# Reading a Nanobody Interface on Ribosomal Protein uS15

The target was the small ribosomal subunit protein uS15, and the binder was a nanobody, a single antibody domain that makes most of its contacts through three loops, CDR1, CDR2 and CDR3. The site posed an awkward chemical problem. Much of it was positively charged, with arginines along the helices and two more, R88 and R89, at the very end of the chain. Among them lay a few acids (D34, E14, E41), some polar asparagines and scattered greasy side chains such as F15, L85 and L87. A binder had to answer charge with charge while still finding something oily to press against.

Every structure and every outcome described here was computed; none was measured in a laboratory. Residues are numbered sequentially along each chain, the nanobody's included.

Target sequence: MAITQERKNQLINEFKTHESDTGSPEVQIAILTDSINNLNEHLRTHKKDHHSRRGLLKMVGKRRNLLTYLRNKDVTRYRELINKLGLRR

Starting nanobody sequence: QVQLVESGGGLVQPGGSLRLSCAASGIDGGISYAGWYRQAPGKQRELVARSLGGVTPDYADSVKGRFTISRDNDKSTVYLQMNSLKPEDTAVYYCNIQLLYVEDDGYEESWGQGTQVTVSS

Modelled complex:
Amino acid sequence: MAITQERKNQLINEFKTHESDTGSPEVQIAILTDSINNLNEHLRTHKKDHHSRRGLLKMVGKRRNLLTYLRNKDVTRYRELINKLGLRR
Amino acid sequence: QVQLVESGGGLVQPGGSLRLSCAASGIDGGISYAGWYRQAPGKQRELVARSLGGVTPDYADSVKGRFTISRDNDKSTVYLQMNSLKPEDTAVYYCNIQLLYVEDDGYEESWGQGTQVTVSS
Repeated sequence: MAITQERKNQLINEFKTHESDTGSPEVQIAILTDSINNLNEHLRTHKKDHHSRRGLLKMVGKRRNLLTYLRNKDVTRYRELINKLGLRR
Repeated sequence: QVQLVESGGGLVQPGGSLRLSCAASGIDGGISYAGWYRQAPGKQRELVARSLGGVTPDYADSVKGRFTISRDNDKSTVYLQMNSLKPEDTAVYYCNIQLLYVEDDGYEESWGQGTQVTVSS
């Protein structure tokens, strides 16, 4: 289950690192977090949807890689992002 | 162990207001998602409001402009202010929190027992 374009635009606006940013790690991680959440909710009632479960695993891996990349690149941005999203270590 | 206790439900006339509270205990870090769901008799449980960290909350279309979700992180409490209540808002309201982790697929979810909201003239 994909998030709406309205929600995606909201996340882009709140996580952009500069005015034209649509693809920074912060934006991508925020969008992935919401998309993962929506798909987890879908899978609660559609447990045999193996296609969507495979998509979920891909998104989780991508978010993990982006978080690792951001931490290695700029630990201050990483810490601000995980605090803003309430992510735990 | 995380435990959630909802309060603030009750019987109210149309046009009235209620404020739901969800007190979380057993939390020793950040809460990623906090939200309110509701389930009316004979219907599936539906999302009412969802808050992700410090991001602008996401609301169901049927409650936009009338309901406001908020958090007090110091008290580990999540609120739902419900204004301009309608009979169709009658349901059991459930608090939900999710703890998300930076490492791979860490994911913990907790639900409260629910609090009844009845809107009737």

Each round altered the current lead, which was replaced only when a variant was predicted to do better.

## Round 1: L to I at position 52 and L to Y at position 99

Owing to L to I at position 52 in CDR2 and L to Y at position 99 in CDR3, the complex was predicted to weaken badly, and the current lead stayed. In that lead, the binder's L52 packed on the target's T33 and L85, while its L99 lay against the target's R88. The model could not place the altered complex reliably, so no new contacts could be read. Tyrosine is bulkier and more polar than leucine, which may have hurt at position 99, but the round could not separate the two edits.

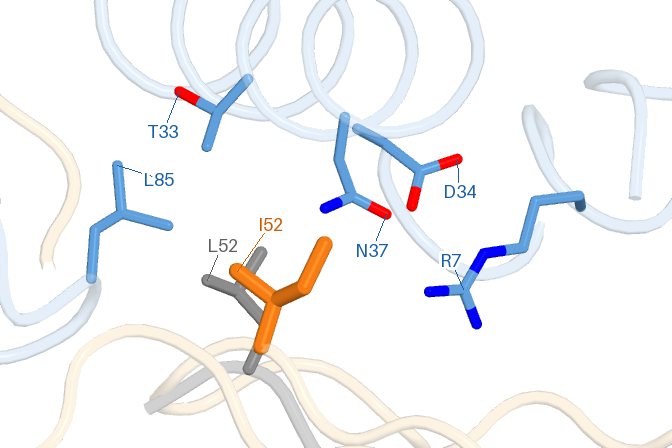
L to I at position 52, near the target's T33, D34 and L85; old side chain gray, new one orange, target residues blue. The close-ups each come from a single predicted structure, whose polar contacts are dashed; the discussion ignores those that don't recur across predictions.

## Round 2: D to Y at position 28

With D to Y at position 28, in CDR1, this binder was predicted to bind the target just like the current lead, which was kept. The binder's D28 had made only slight contact with the target's R88. Y28 gained a hydrogen bond to R88, but through its backbone rather than its new ring. The aromatic side chain itself therefore added no listed contact, which may be why little changed.

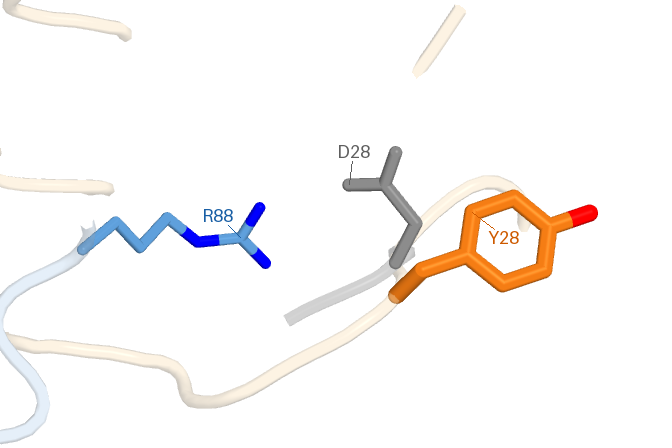
D to Y at position 28, beside the target's R88.

## Round 3: I to V at position 31

I to V at position 31, in CDR1, versus the current lead: predicted equivalent, so the lead was unchanged. The binder's I31 had grazed the target's L85 and G86, and V31 only grazed G86. Valine is a slightly smaller greasy side chain, and trimming one that touched so little probably cost little.

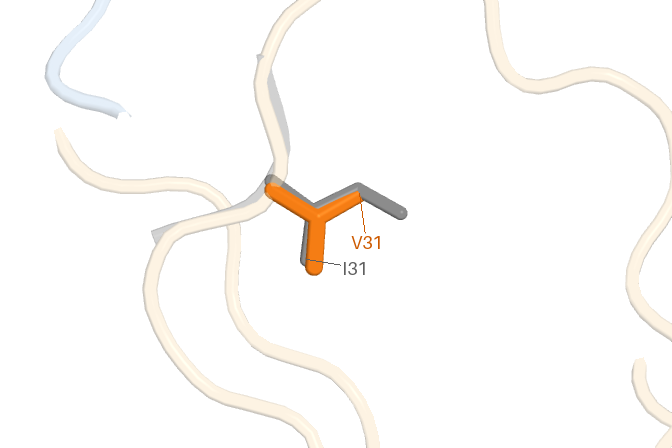
I to V at position 31, with no target residue close enough to be drawn.

## Round 4: Y to T at position 33

Scoring Y to T at position 33, in CDR1, suggested poorer predicted binding to the target, and the edit was dropped. The binder's Y33 had done several jobs at once: its side chain hydrogen-bonded to D34 and to the backbone of T33 on the target, and it packed on N37. T33 in the binder kept only a hydrogen bond to N37. Nearby, L52 shifted its packing from the target's L85 to D34, and Q98 lost its hydrogen bond to N37. Threonine is much smaller and has no ring, so it likely could not fill the same role.

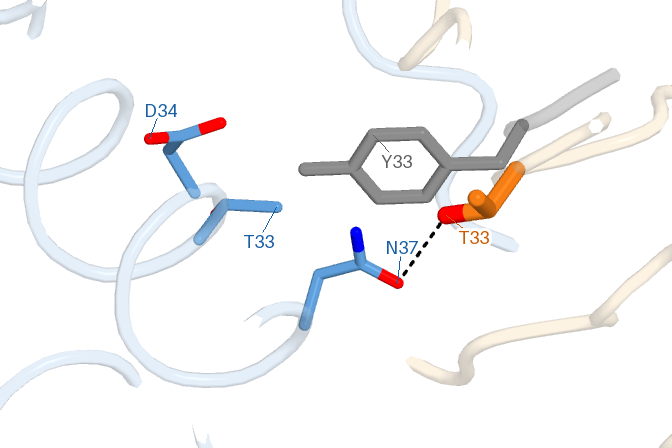
Y to T at position 33, facing the target's T33, D34 and N37.

## Round 5: S to F at position 32

Owing to S to F at position 32, in CDR1, the complex was predicted to weaken by a large margin, leaving the current lead in place. The binder's S32 had used its small side chain to hydrogen-bond to the backbone of the target's G86. With F32, the model gave no dependable placement. Phenylalanine is far larger than serine and cannot make that hydrogen bond, and either difference could have contributed.

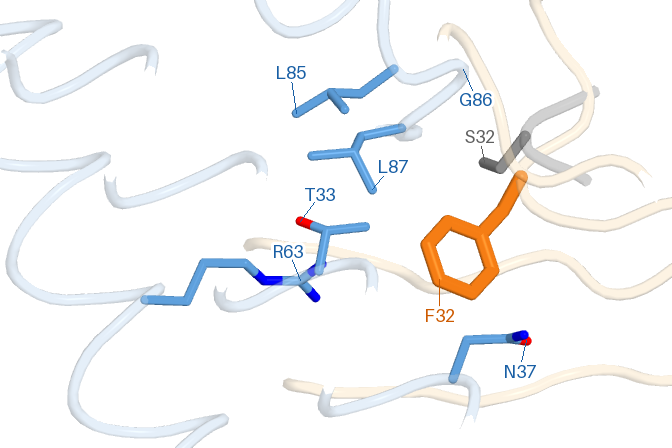
S to F at position 32, near the target's L85, G86 and L87.

## Round 6: L to V at position 100 and V to D at position 102

With L to V at position 100 and V to D at position 102, both in CDR3, this binder was predicted to bind the target more loosely, so neither edit was carried forward. In the current lead, the binder's L100 packed on the target's L87, and V102 packed on I82, L87 and R89; both also paired backbone to backbone with R88. The altered interface could not be modelled with confidence. Putting a charged aspartate where valine had met greasy neighbors was a plausible cost, though the blame could not be divided.

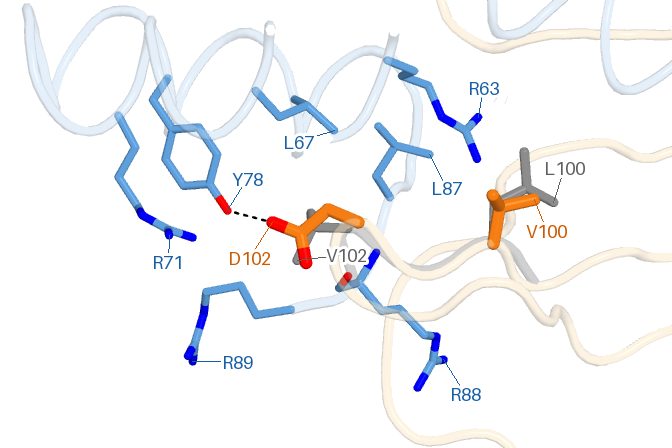
L to V at position 100 and V to D at position 102, around the target's L87, R88 and R89.

## Round 7: S to K at position 32 and V to F at position 102

S to K at position 32 in CDR1 and V to F at position 102 in CDR3, versus the current lead: predicted much weaker, and the lead stood. The edits put at risk S32's hydrogen bond to the target's G86 backbone and V102's packing on I82, L87 and R89. Again there was no trustworthy pose to inspect. Both new side chains were much larger than the old ones, so crowding was a reasonable suspicion for either position.

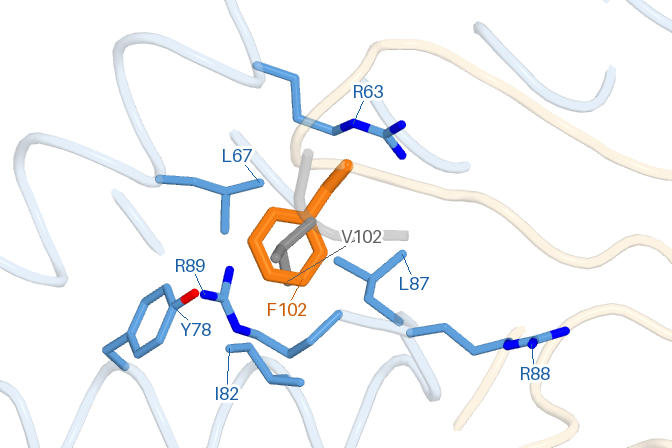
V to F at position 102, near the target's I82, L87 and R89.

## Round 8: L to M at position 52 and Y to F at position 101

Scoring L to M at position 52 in CDR2 and Y to F at position 101 in CDR3 suggested poorer predicted binding, and the current lead was retained. Yet the listed contacts survived: the binder's M52 still packed on the target's T33 and L85, and F101 still packed on R88. The contacts therefore did not explain the drop, nor did they show which edit mattered.

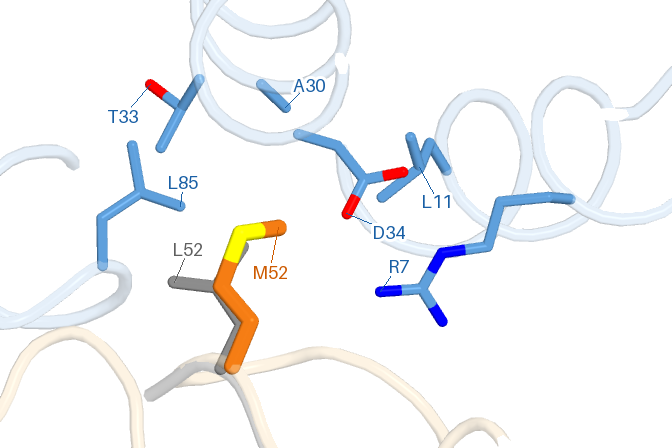
L to M at position 52, against the target's T33, D34 and L85.

## Round 9: E to R at position 103

Owing to E to R at position 103, in CDR3, the complex was predicted to stay about as strong as before, and the lead did not change. The binder's E103 had made only faint contact with the target's R71; R103 made equally faint contact with R89. Reversing the charge near arginines might look costly, but with so little contact on either side, the effect was probably muted. The binder's T56 also lost its packing on the target's Q10.

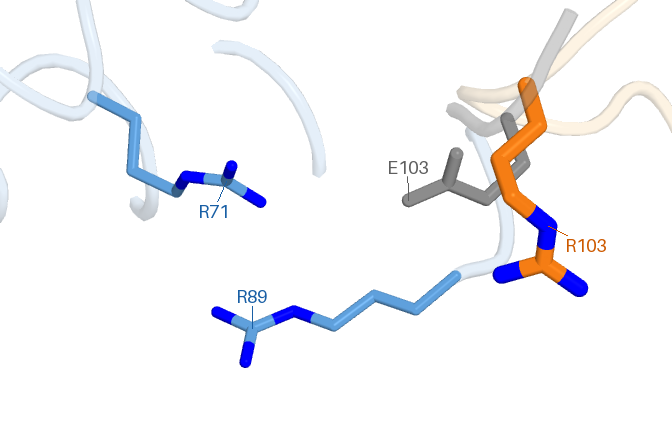
E to R at position 103, near the target's R71 and R89.

## Round 10: G to K at position 54

With G to K at position 54, in CDR2, this binder was predicted to bind the target more tightly, and K54 became part of the current lead. The binder's G54 had paired backbone to backbone with the target's K84. K54 kept that pairing and also packed on K84, although T56 lost its packing on Q10. Two lysines carry like charges, so the gain probably owed more to the long side chain's added contact than to electrostatics.

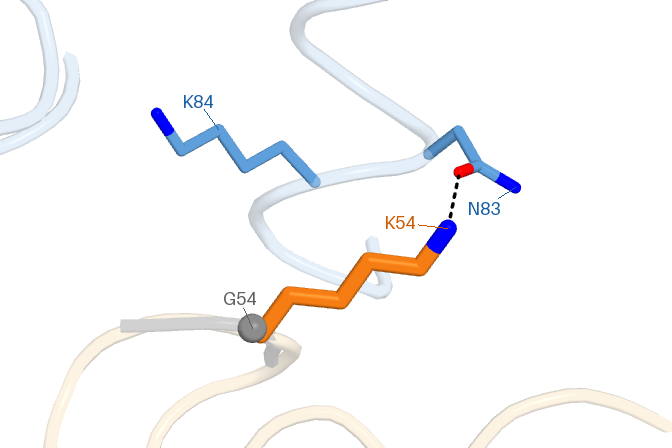
G to K at position 54, beside the target's N83 and K84.

## Round 11: G to N at position 30

G to N at position 30, in CDR1, versus the current lead: predicted equivalent, so G30 remained. The binder's G30 had hydrogen-bonded to the target's R88 through its backbone. N30 preserved that bond and added packing on G86. That small extra contact evidently made little difference to the prediction.

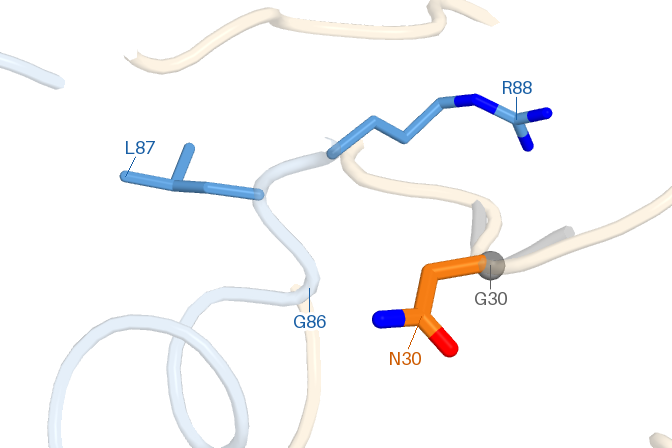
G to N at position 30, near the target's G86, L87 and R88.

## Round 12: G to N at position 30, L to I at position 52, T to L at position 56 and L to W at position 100

Scoring G to N at position 30, L to I at position 52, T to L at position 56 and L to W at position 100 suggested better predicted binding, and all four edits entered the current lead. In CDR3, W100 kept its backbone pairing with the target's R88 and packed on T33 and N37 as well as L87. In CDR2, L56 kept backbone hydrogen bonds to R7, Q10 and E14 and packed on the last two, while I52 packed on N37 instead of T33 and L85. N30, in CDR1, gained a hydrogen bond to N83, and V102 gained packing on L67. There was a price: the binder's Y33 lost its contacts with the target's T33 and D34. Tryptophan's large aromatic surface may have helped offset this, but the four contributions could not be separated.

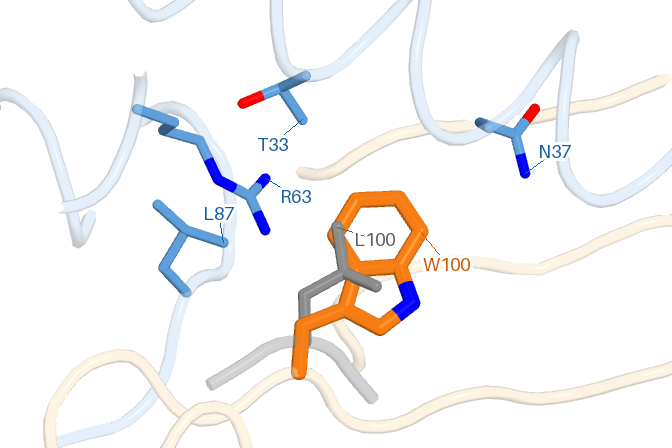
L to W at position 100, among the target's T33, N37 and L87.

## Round 13: S to D at position 32, K to Y at position 54, L to Y at position 99 and Y to T at position 101

Owing to S to D at position 32, K to Y at position 54, L to Y at position 99 and Y to T at position 101, the complex was predicted to weaken severely, and none of the edits was kept. The current lead had used the binder's S32 on the target's G86 backbone, K54 on K84, and both L99 and Y101 on R88. The model offered no reliable replacement for these contacts. Disturbing all three loops at once may have been too much, and no single culprit could be named.

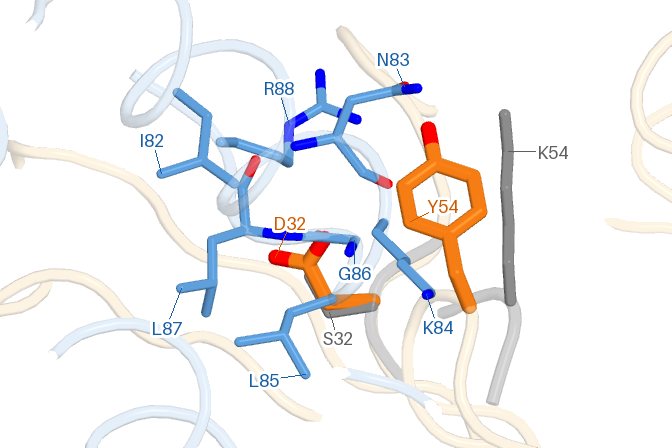
S to D at position 32 and K to Y at position 54, laid onto the earlier design's pose near the target's K84, G86 and R88.

## Round 14: D to P at position 104 and Y to R at position 107

With D to P at position 104 and Y to R at position 107, both in CDR3, this binder was predicted to bind the target more tightly, and both edits joined the current lead. Position 104 had no steady target contact before or after. The binder's Y107 had only brushed the target's R44; R107 packed on N40 but sat near R44, a like charge. E103 also gained a hydrogen bond to the target's Y78. The new contacts may have outweighed the repulsion, though the share owed to each edit was unknown.

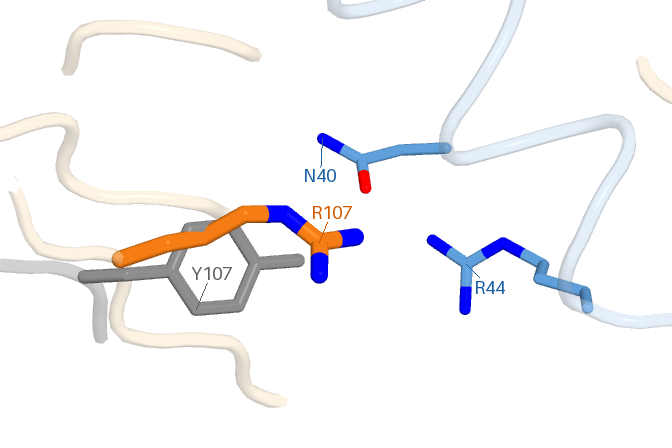
Y to R at position 107, near the target's N40 and R44.

## Round 15: G to D at position 29, K to G at position 54, L to I at position 56 and D to R at position 58

G to D at position 29, K to G at position 54, L to I at position 56 and D to R at position 58, versus the current lead: predicted weaker, so all four were set aside. G54 kept the backbone pairing with the target's K84 but lost the side-chain packing. I56 packed on E14 alone, without L56's backbone hydrogen bonds or its contact with Q10. R58 packed on R7 while bringing a like charge close to it. In CDR1, D29 lost its backbone hydrogen bond to R88, as did D28, which formed a salt bridge with R88 instead. The lost contacts plausibly outweighed the new ones.

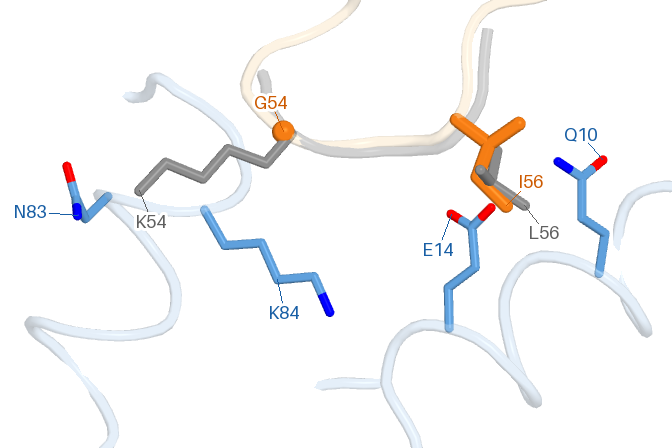
K to G at position 54 and L to I at position 56, near the target's Q10, E14 and K84.

## Round 16: N to D at position 30 and D to Y at position 105

Scoring N to D at position 30 in CDR1 and D to Y at position 105 in CDR3 suggested essentially unchanged predicted binding, and the current lead was kept. D30 held the same backbone hydrogen bond to the target's R88 that N30 had made. Y105 gave up D105's salt bridge with R64, kept its packing on V60 and gained a hydrogen bond to N40. One polar contact may have roughly replaced the other.

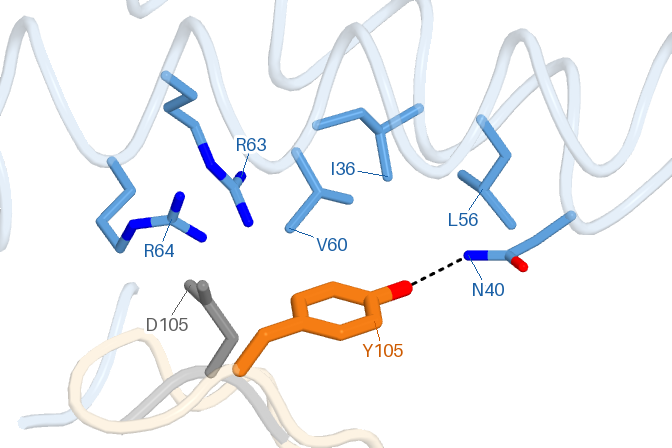
D to Y at position 105, near the target's N40, V60 and R64.

## The design that emerged

The best design was therefore the one from round 14, predicted to bind far better than the starting nanobody. It carried N30, I52, K54, L56, W100, P104 and R107.

Final nanobody sequence: QVQLVESGGGLVQPGGSLRLSCAASGIDGNISYAGWYRQAPGKQRELVARSIGKVLPDYADSVKGRFTISRDNDKSTVYLQMNSLKPEDTAVYYCNIQLWYVEPDGREESWGQGTQVTVSS

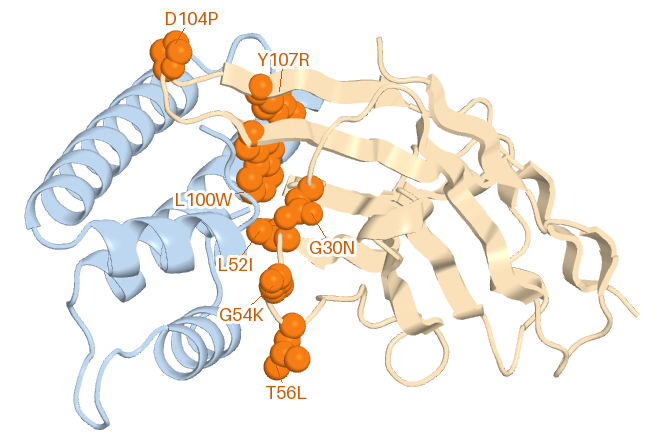
The whole final complex, target pale blue and binder pale orange, with side chains that differ from the start as orange spheres.

## What this target wants from a binder

The predictions favored a CDR3 that laid greasy and aromatic side chains along the end of the target's chain. W100 belonged to a successful group of edits, and V102 seemed best left compact and greasy, since neither aspartate nor phenylalanine fared well there, though each was tested with a partner. L99 and Y101 both packed on R88, and every combination that changed either one was predicted to do worse.

In CDR1, position 32 favored a small serine able to reach the backbone of G86: phenylalanine failed alone, and lysine and aspartate failed in combinations. Y33 favored its full aromatic side chain over threonine, whereas positions 28, 30 and 31 tolerated the modest changes tried there. In CDR2, a long lysine at position 54 had the clearest support, because it helped as a single edit. Leucine at 56 looked useful but was never isolated, and the evidence on isoleucine at 52 was mixed.

Around the rim, the final model paired the binder's E103, D105 and E109 with target arginines, and its R50 with D34. Such charge matching suits the site, yet changes at 103 and 105 made little predicted difference, so it should not be treated as essential at every position. The predictions advise against bulk at position 32, charge at 102 and the loss of side-chain contact at 54.